Mutating a nanobody against a Bacillales post-transcriptional regulator

Target, a post-transcriptional regulator from Bacillales: MPEHELMQCIEELCNSKAREFRMYGYENVTGEQVWACVSENYRRGWPRLNRLVNDIISLKANRFMNWLMLSVYKDDDDKNEKK

Starting nanobody (both chains are numbered sequentially, with no antibody scheme): DVQLVESGGGVVQPGGSLRLSCVASGYTSSLSIIGWYRQAPGKEREKVAHILRLGFSTYADSAKGRFTISRDESKNTVYLQMNSLRPEDTAAYYCRASSLLTGRDYWGQGTLVTVSS

A model of the two together, with the target as the first chain:
């Protein structure tokens, strides 16, 4: 199925970007985290394929790490609020 | 085209659990992303979780650790298992499916979840 193959390619692009970040020294980065970071900006609607691919390919390590750090702080704050 | 039907909503006490189902029919092979959104009265609709066709899943901060999205491809069904429910989870829950190839979005009619003592 064309859509199935497309989505496999998208997930593989995310995995490849994660591998790139791990080569820079950012341990434990996963393709799923790359997807979560990129897709966060798509709350109002999903982009066309070419924009999605560009957003994954162009994702920079500093933007990803900033996003990851903010996600960790949100989780800690939520847990502290439960206390 | 594609049709989405949600079910599994209801009234539950805080701390309880519900499992929502979203059954897709029609040209479902064209769908890239399926997810759950919710809208509480007087609030904007917000993402809860989504799952990609081949398995990546992502959660809103409010859902992490309590909700699990999963997929049964043989039934064209996506589930949202909601555990440790809180009153602030009270909302209409909507299934959304999207095709990245065509740019089309599809929405279900919603299923109501009420969490109250």
């Amino acid at each position: 199925m064309p859509e199935h193959e497309l989505m496999q390619c998208i997930e593989e692009l995310c995995n490849s970007k994660a591998r790139e970040f791990r080569m820079y020294g950012y341990e434990n980065v996963t393709g799923e985290q790359v997807w979560a970071c990129v897709s966060e900006n798509y709350r109002r609607g999903w982009p066309r394929l070419n924009r999605l691919v560009n957003d994954i390919i162009s994702l920079k390590a500093n933007r990803f790490m900033n996003w990851l750090m903010l996600s960790v702080y949100k989780d800690d704050d939520d847990k502290n609020e439960k206390k | 085209d594609v049709q989405l039907v949600e079910s599994g909503g209801g009234v539950v006490q805080p701390g309880g659990s519900l499992r929502l189902s979203c059954v897709a029919s029609g040209y479902t092979s064209s769908l890239s992303i399926i997810g759950w959104y919710r809208q509480a009265p007087g609030k904007e609709r917000e993402k809860v979780a989504h799952i990609l066709r081949l398995g990546f899943s992502t959660y809103a901060d409010s859902a992490k650790g309590r909700f699990t999205i999963s997929r049964d491809e043989s039934k064209n069904t996506v589930y949202l298992q909601m555990n440790s429910l809180r009153p602030e989870d009270t909302a209409a829950y909507y299934c959304r499916a999207s095709s990245l190839l065509t740019g089309r979005d599809y929405w279900g009619q919603g299923t109501l979840v009420t969490v109250s003592s």

All structures and binding outcomes here are computational predictions, and none has been measured.

The first variant combines L54V and S57T in the nanobody's CDR2. Leu54 rests on target Gln8 and makes a backbone hydrogen bond to Glu11, while Ser57 bonds to target Glu32 through both backbone and side chain. Predicted affinity increases sharply, and this becomes the working design. Val54 lies against Met7 and Glu11, Thr57 keeps both bonds, and nearby Phe56 now reaches target Cys14. The β-branched side chains may settle the loop against the target, though their contributions cannot be separated.

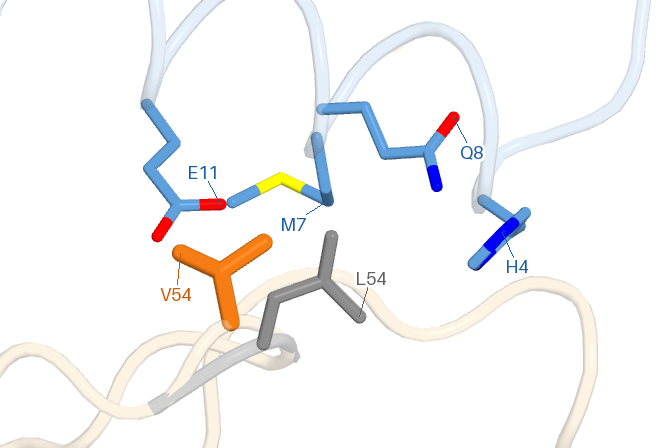
L54V beside target His4, Met7, Gln8 and Glu11, with the old side chain in gray, the new one in orange and target residues in blue. The close-ups each come from a single predicted structure, whose polar contacts are dashed; a bond that most other predictions lack is treated as absent in the text.

R53I changes a CDR2 arginine that leans on target Met7. The mutation is predicted to boost binding and is carried forward. Ile53 touches both His4 and Met7, and the nanobody's Leu100 shifts from target Leu52 back to Met7. The arginine had no salt bridge to lose, and a compact hydrophobic group probably suits the methionine better.

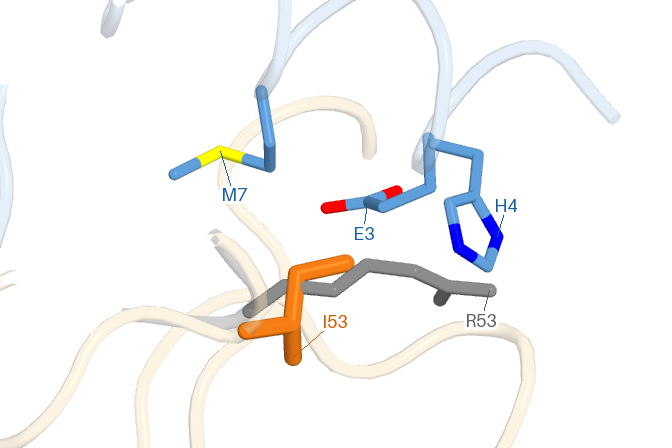
R53I with target Glu3, His4 and Met7.

Next, I33L in CDR1 is paired with L101M in CDR3. Ile33 sits against target Trp46, and Leu101 covers Pro2, Glu3 and Leu6, with a backbone hydrogen bond to Glu3. Predicted binding is much weaker, so both stay as they were. Leu33 still meets Trp46, and Met101 only trades Pro2 for Met1. Elsewhere, nanobody His50 loses contact with Trp46, and Arg96 loses its bond to the target's Arg44 backbone. The fit around Trp46 may be disturbed, but either mutation could be responsible.

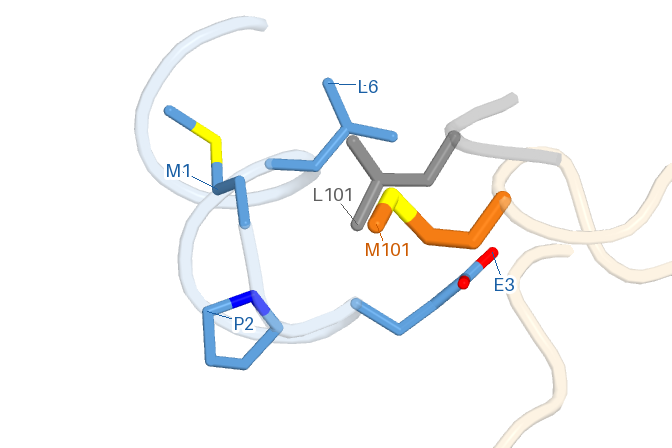
L101M with target Met1, Pro2, Glu3 and Leu6.

G55W puts an indole ring on a CDR2 glycine that only grazes target Glu32. This is predicted to be highly damaging and is dropped. The variant has no reliable docked position, so its contacts cannot be read. The loop may lack room for the ring, or may need a backbone shape that glycine adopts easily.

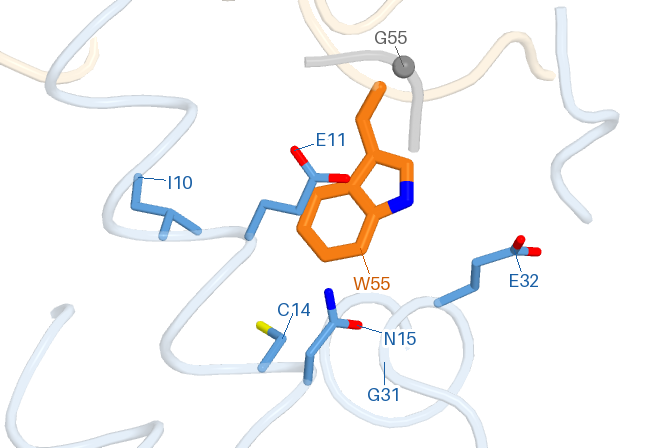
G55W with target Ile10, Glu11, Cys14, Asn15, Gly31 and Glu32.

In CDR3, L100F enlarges a leucine that contacts target Met7 and Trp46 and bonds to Glu3 through its backbone. Predicted affinity decreases, and the leucine stays. Phe100 keeps these interactions and also reaches target Trp35 and Leu52, so the contacts do not explain the loss. A rigid ring may touch more of this hydrophobic patch while fitting it less comfortably.

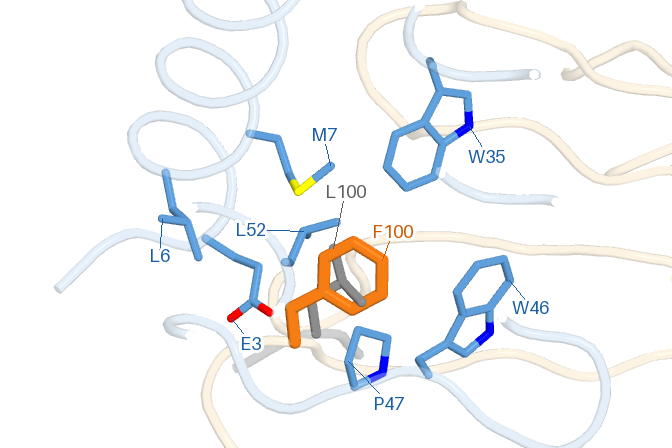
L100F among target Glu3, Leu6, Met7, Trp35, Trp46, Pro47 and Leu52.

L52Y alters the nanobody's own Leu52, in CDR2, which lies against target Met7 and Trp35. The mutation is predicted to diminish binding greatly and is set aside. No trustworthy arrangement of the complex emerges. Tyrosine is plausibly too long for this spot, and its hydroxyl could be costly to bury.

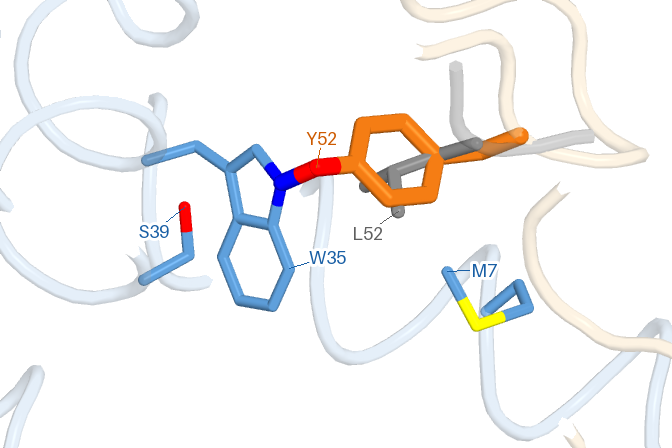
L52Y with target Met7, Trp35 and Ser39.

T57K places a positive charge at CDR2 position 57, where threonine holds target Glu32 by backbone and side-chain hydrogen bonds. It is predicted to be tolerated, with no clear gain, and the working design keeps threonine. Lys57 preserves only the backbone bond and forms no salt bridge. The hydroxyl therefore seems dispensable, and an opposite charge nearby does not guarantee an ion pair.

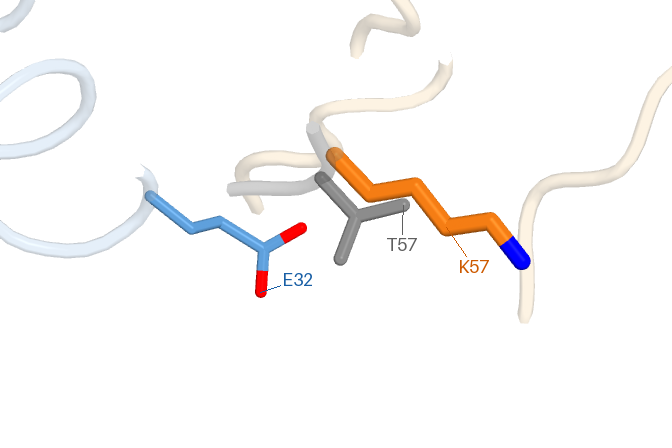
T57K next to target Glu32.

F56D swaps a CDR2 phenyl ring for a carboxylate. Phe56 is nestled among target Glu11, Cys14, Gly31, Glu32 and Trp35. Predicted affinity decreases steeply, and the mutation is discarded. The placement of the nanobody becomes uncertain. Aspartate would give up broad nonpolar contact and bring a negative charge near two glutamates.

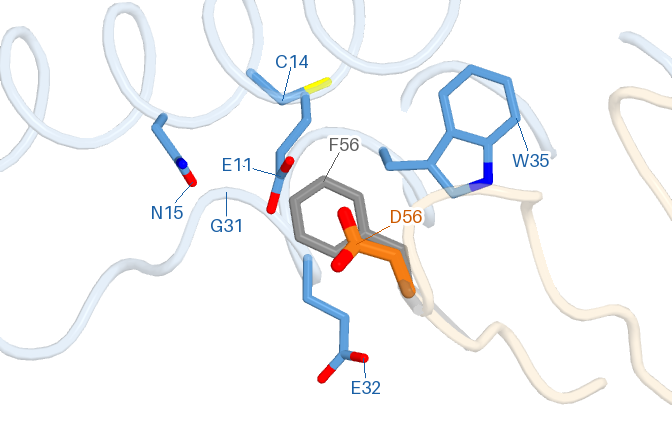
F56D, overlaid on the earlier design's pose, with target Glu11, Cys14, Asn15, Gly31, Glu32 and Trp35.

F56K puts the opposite charge in place of the same ring, between target Glu11 and Glu32. Predicted binding is again far weaker, and Phe56 remains. This variant also lacks a dependable binding geometry. Since neither charge substitutes for the ring, the site probably depends on shape and nonpolar surface more than on electrostatics.

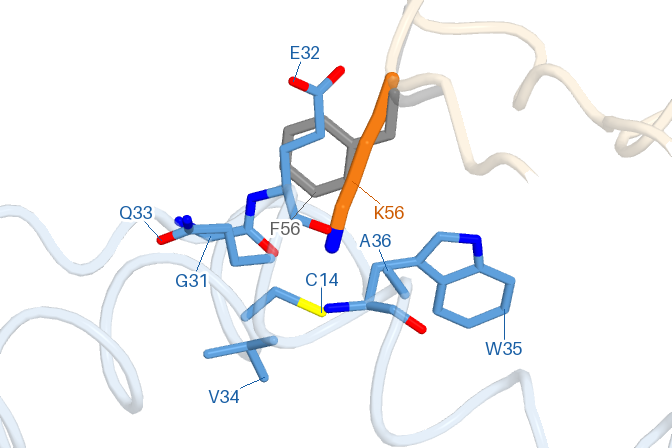
F56K, overlaid on the earlier design's pose, with target Cys14 and Gly31 through Ala36.

S98D and G103E together add two acids to CDR3. Ser98 hydrogen-bonds to target Trp46, while Gly103 has no consistent partner. The pair is predicted to be advantageous, and both enter the working design. Asp98 keeps the bond and also presses against Trp46, Glu103 forms a salt bridge with target Arg48, and framework Lys47 gains a bond to the target's Tyr42 backbone. Acids plausibly suit this arginine-rich target loop, though the credit cannot be divided between them.

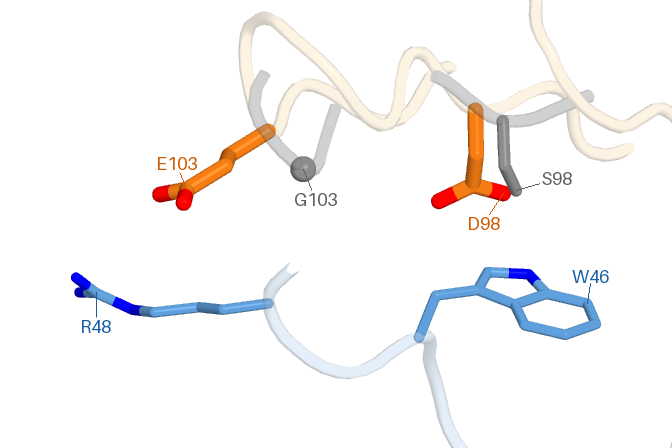
S98D and G103E with target Trp46 and Arg48.

The next variant carries L31G in CDR1 and E103L in CDR3. Leu31 just brushes target Glu3, and Glu103 is paired with Arg48. Predicted affinity decreases, so neither is adopted. Gly31 stays marginal, and Leu103 rests on Arg48 without the charge pairing. Nanobody Lys47, Arg96 and Leu100 lose hydrogen bonds to the target, while Ser32 gains one. The missing salt bridge may matter, but so may a looser CDR1.

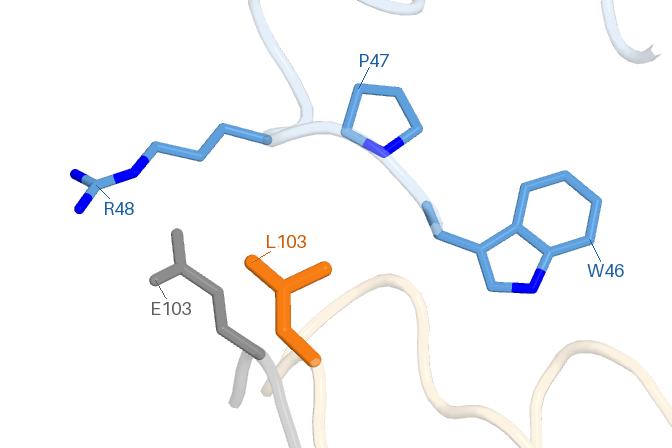
E103L with target Trp46, Pro47 and Arg48.

T58A trims a CDR2 threonine that abuts target Ala36. Predicted binding is stronger, and the alanine is kept. Ala58 still touches Ala36, and nanobody His50 now packs against target Trp35 as well as bonding to it. The threonine made no hydrogen bond to the target, and a lone methyl may let this helix sit more snugly.

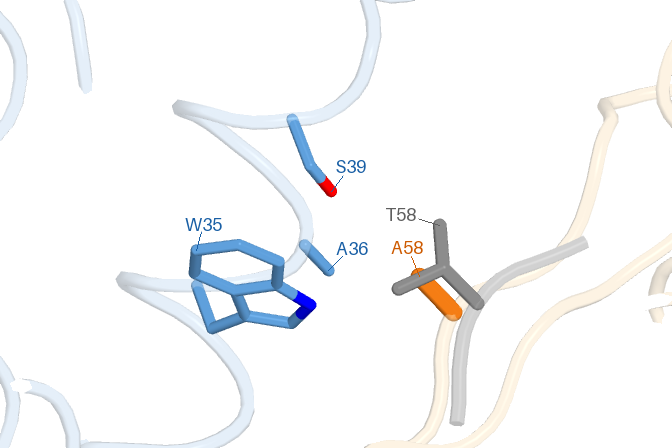
T58A with target Trp35, Ala36 and Ser39.

V54L restores the original CDR2 leucine, alongside L101D in CDR3. Val54 touches target Met7, Gln8 and Glu11, while Leu101 covers Pro2, Glu3 and Leu6. The combination is predicted to diminish binding severely and is not retained. Leu54 exchanges Glu11 for His4. Asp101 loses the leucine's packing and backbone bond, and sits near the like charge of Glu3. Repulsion is a likely contributor, though the reversal at 54 may also count.

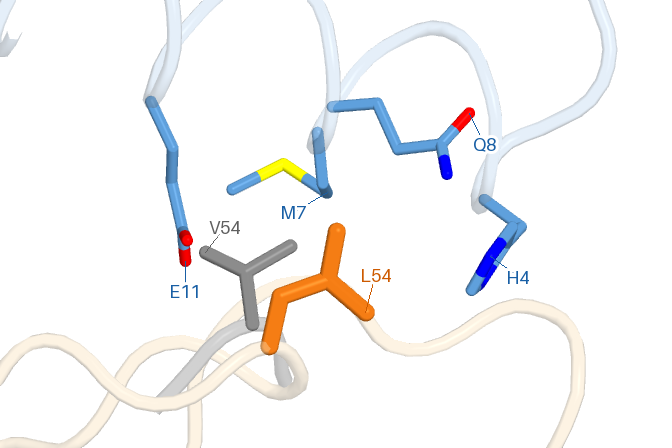
V54L with target His4, Met7, Gln8 and Glu11.

T57Y and L100W introduce aromatic rings in CDR2 and CDR3. Thr57 bonds to target Glu32, and Leu100 contacts Glu3, Met7 and Trp46. Predicted affinity decreases heavily, leaving the working design unchanged. The complex cannot be modelled with confidence. Crowding at 100 would agree with the phenylalanine result, but Tyr57 is not tested alone and may share the blame.

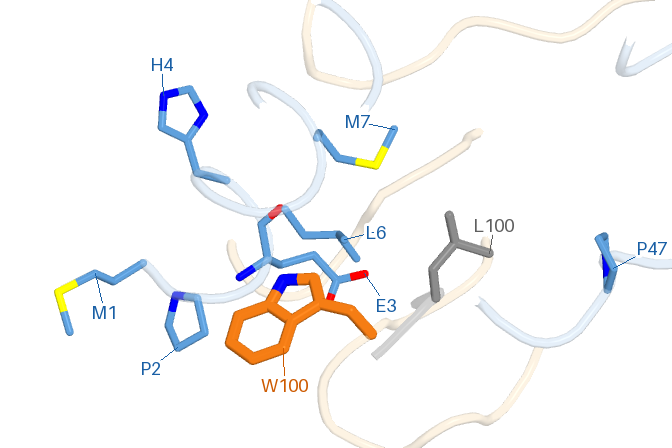
L100W, overlaid on the earlier design's pose, with target Met1 through His4, Leu6, Met7 and Pro47.

F56Y adds a single hydroxyl to the CDR2 ring that contacts target Glu11, Cys14, Gly31, Glu32 and Trp35. It is predicted to be very damaging, and phenylalanine stays. Once more there is no credible docked structure. Together with the aspartate and lysine results, this suggests a close-fitting site with little tolerance for polar groups.

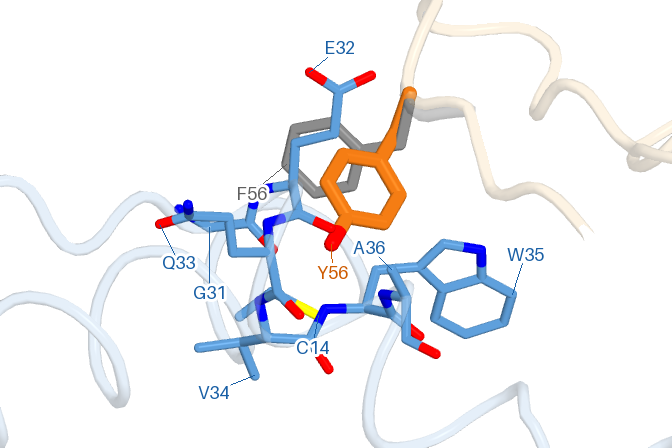
F56Y, overlaid on the earlier design's pose, with target Cys14 and Gly31 through Ala36.

D98E lengthens the CDR3 acid that bonds to and rests on target Trp46. Predicted binding is weaker, and aspartate is retained. Glu98 keeps the hydrogen bond but loses the packing. Nanobody Lys47, Arg96 and Leu101 also lose their bonds to target Tyr42, Arg44 and Glu3, while Lys64 gains a contact with Asp75. The charge is the same, so the extra methylene probably nudges CDR3 out of place.

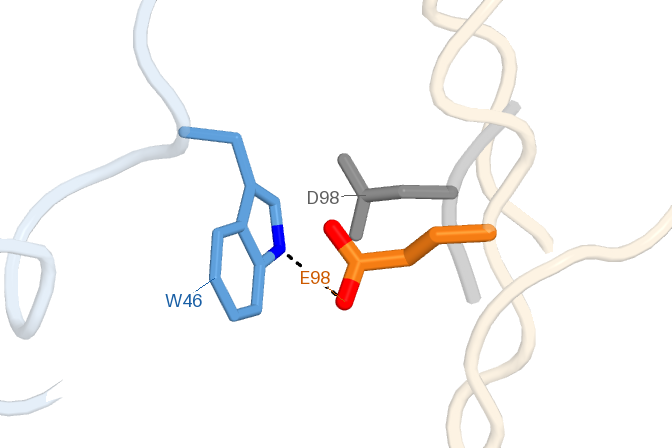
D98E beside target Trp46.

The best design overall carries R53I, L54V, S57T, T58A, S98D and G103E. Its interface is modelled with confidence, and its predicted binding is far stronger than that of the starting nanobody.

Final sequence: DVQLVESGGGVVQPGGSLRLSCVASGYTSSLSIIGWYRQAPGKEREKVAHILIVGFTAYADSAKGRFTISRDESKNTVYLQMNSLRPEDTAAYYCRADSLLTERDYWGQGTLVTVSS

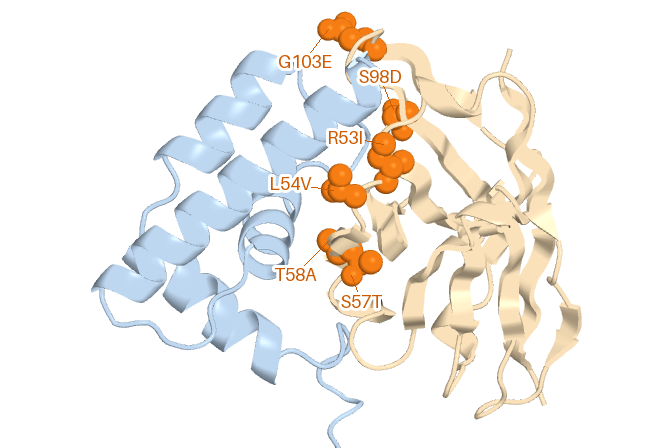
The final complex, with the target in pale blue, the nanobody in pale orange and side chains that differ from the start as orange spheres.

Against this target, the predictions favor closely fitted nonpolar side chains around Met7, Trp35 and Trp46. These come from nanobody Ile33, Leu52, Ile53, Val54 and Leu100, with Leu101 covering the target's N-terminal end and His50 touching both tryptophans. They favor phenylalanine at 56, next to target Cys14 and Gly31, with glycine at 55 and a small alanine at 58 facing Ala36. Position 57 appears more permissive, since threonine and lysine both keep the backbone bond to Glu32.

On the polar side, the favored design holds target Glu3 through Ser32, Ser99 and the CDR3 backbone, and bonds to the Tyr42 and Arg44 backbone through Lys47 and Arg96. The predictions prefer aspartate to glutamate at 98, against Trp46. Glutamate at 103 is less certain, as it is only changed alongside other residues and its salt bridge to Arg48 is not a steady contact in the final model. They disfavor aromatic bulk at 52, 55 and 100, a charge or hydroxyl at 56, and probably an acid at 101 beside Glu3.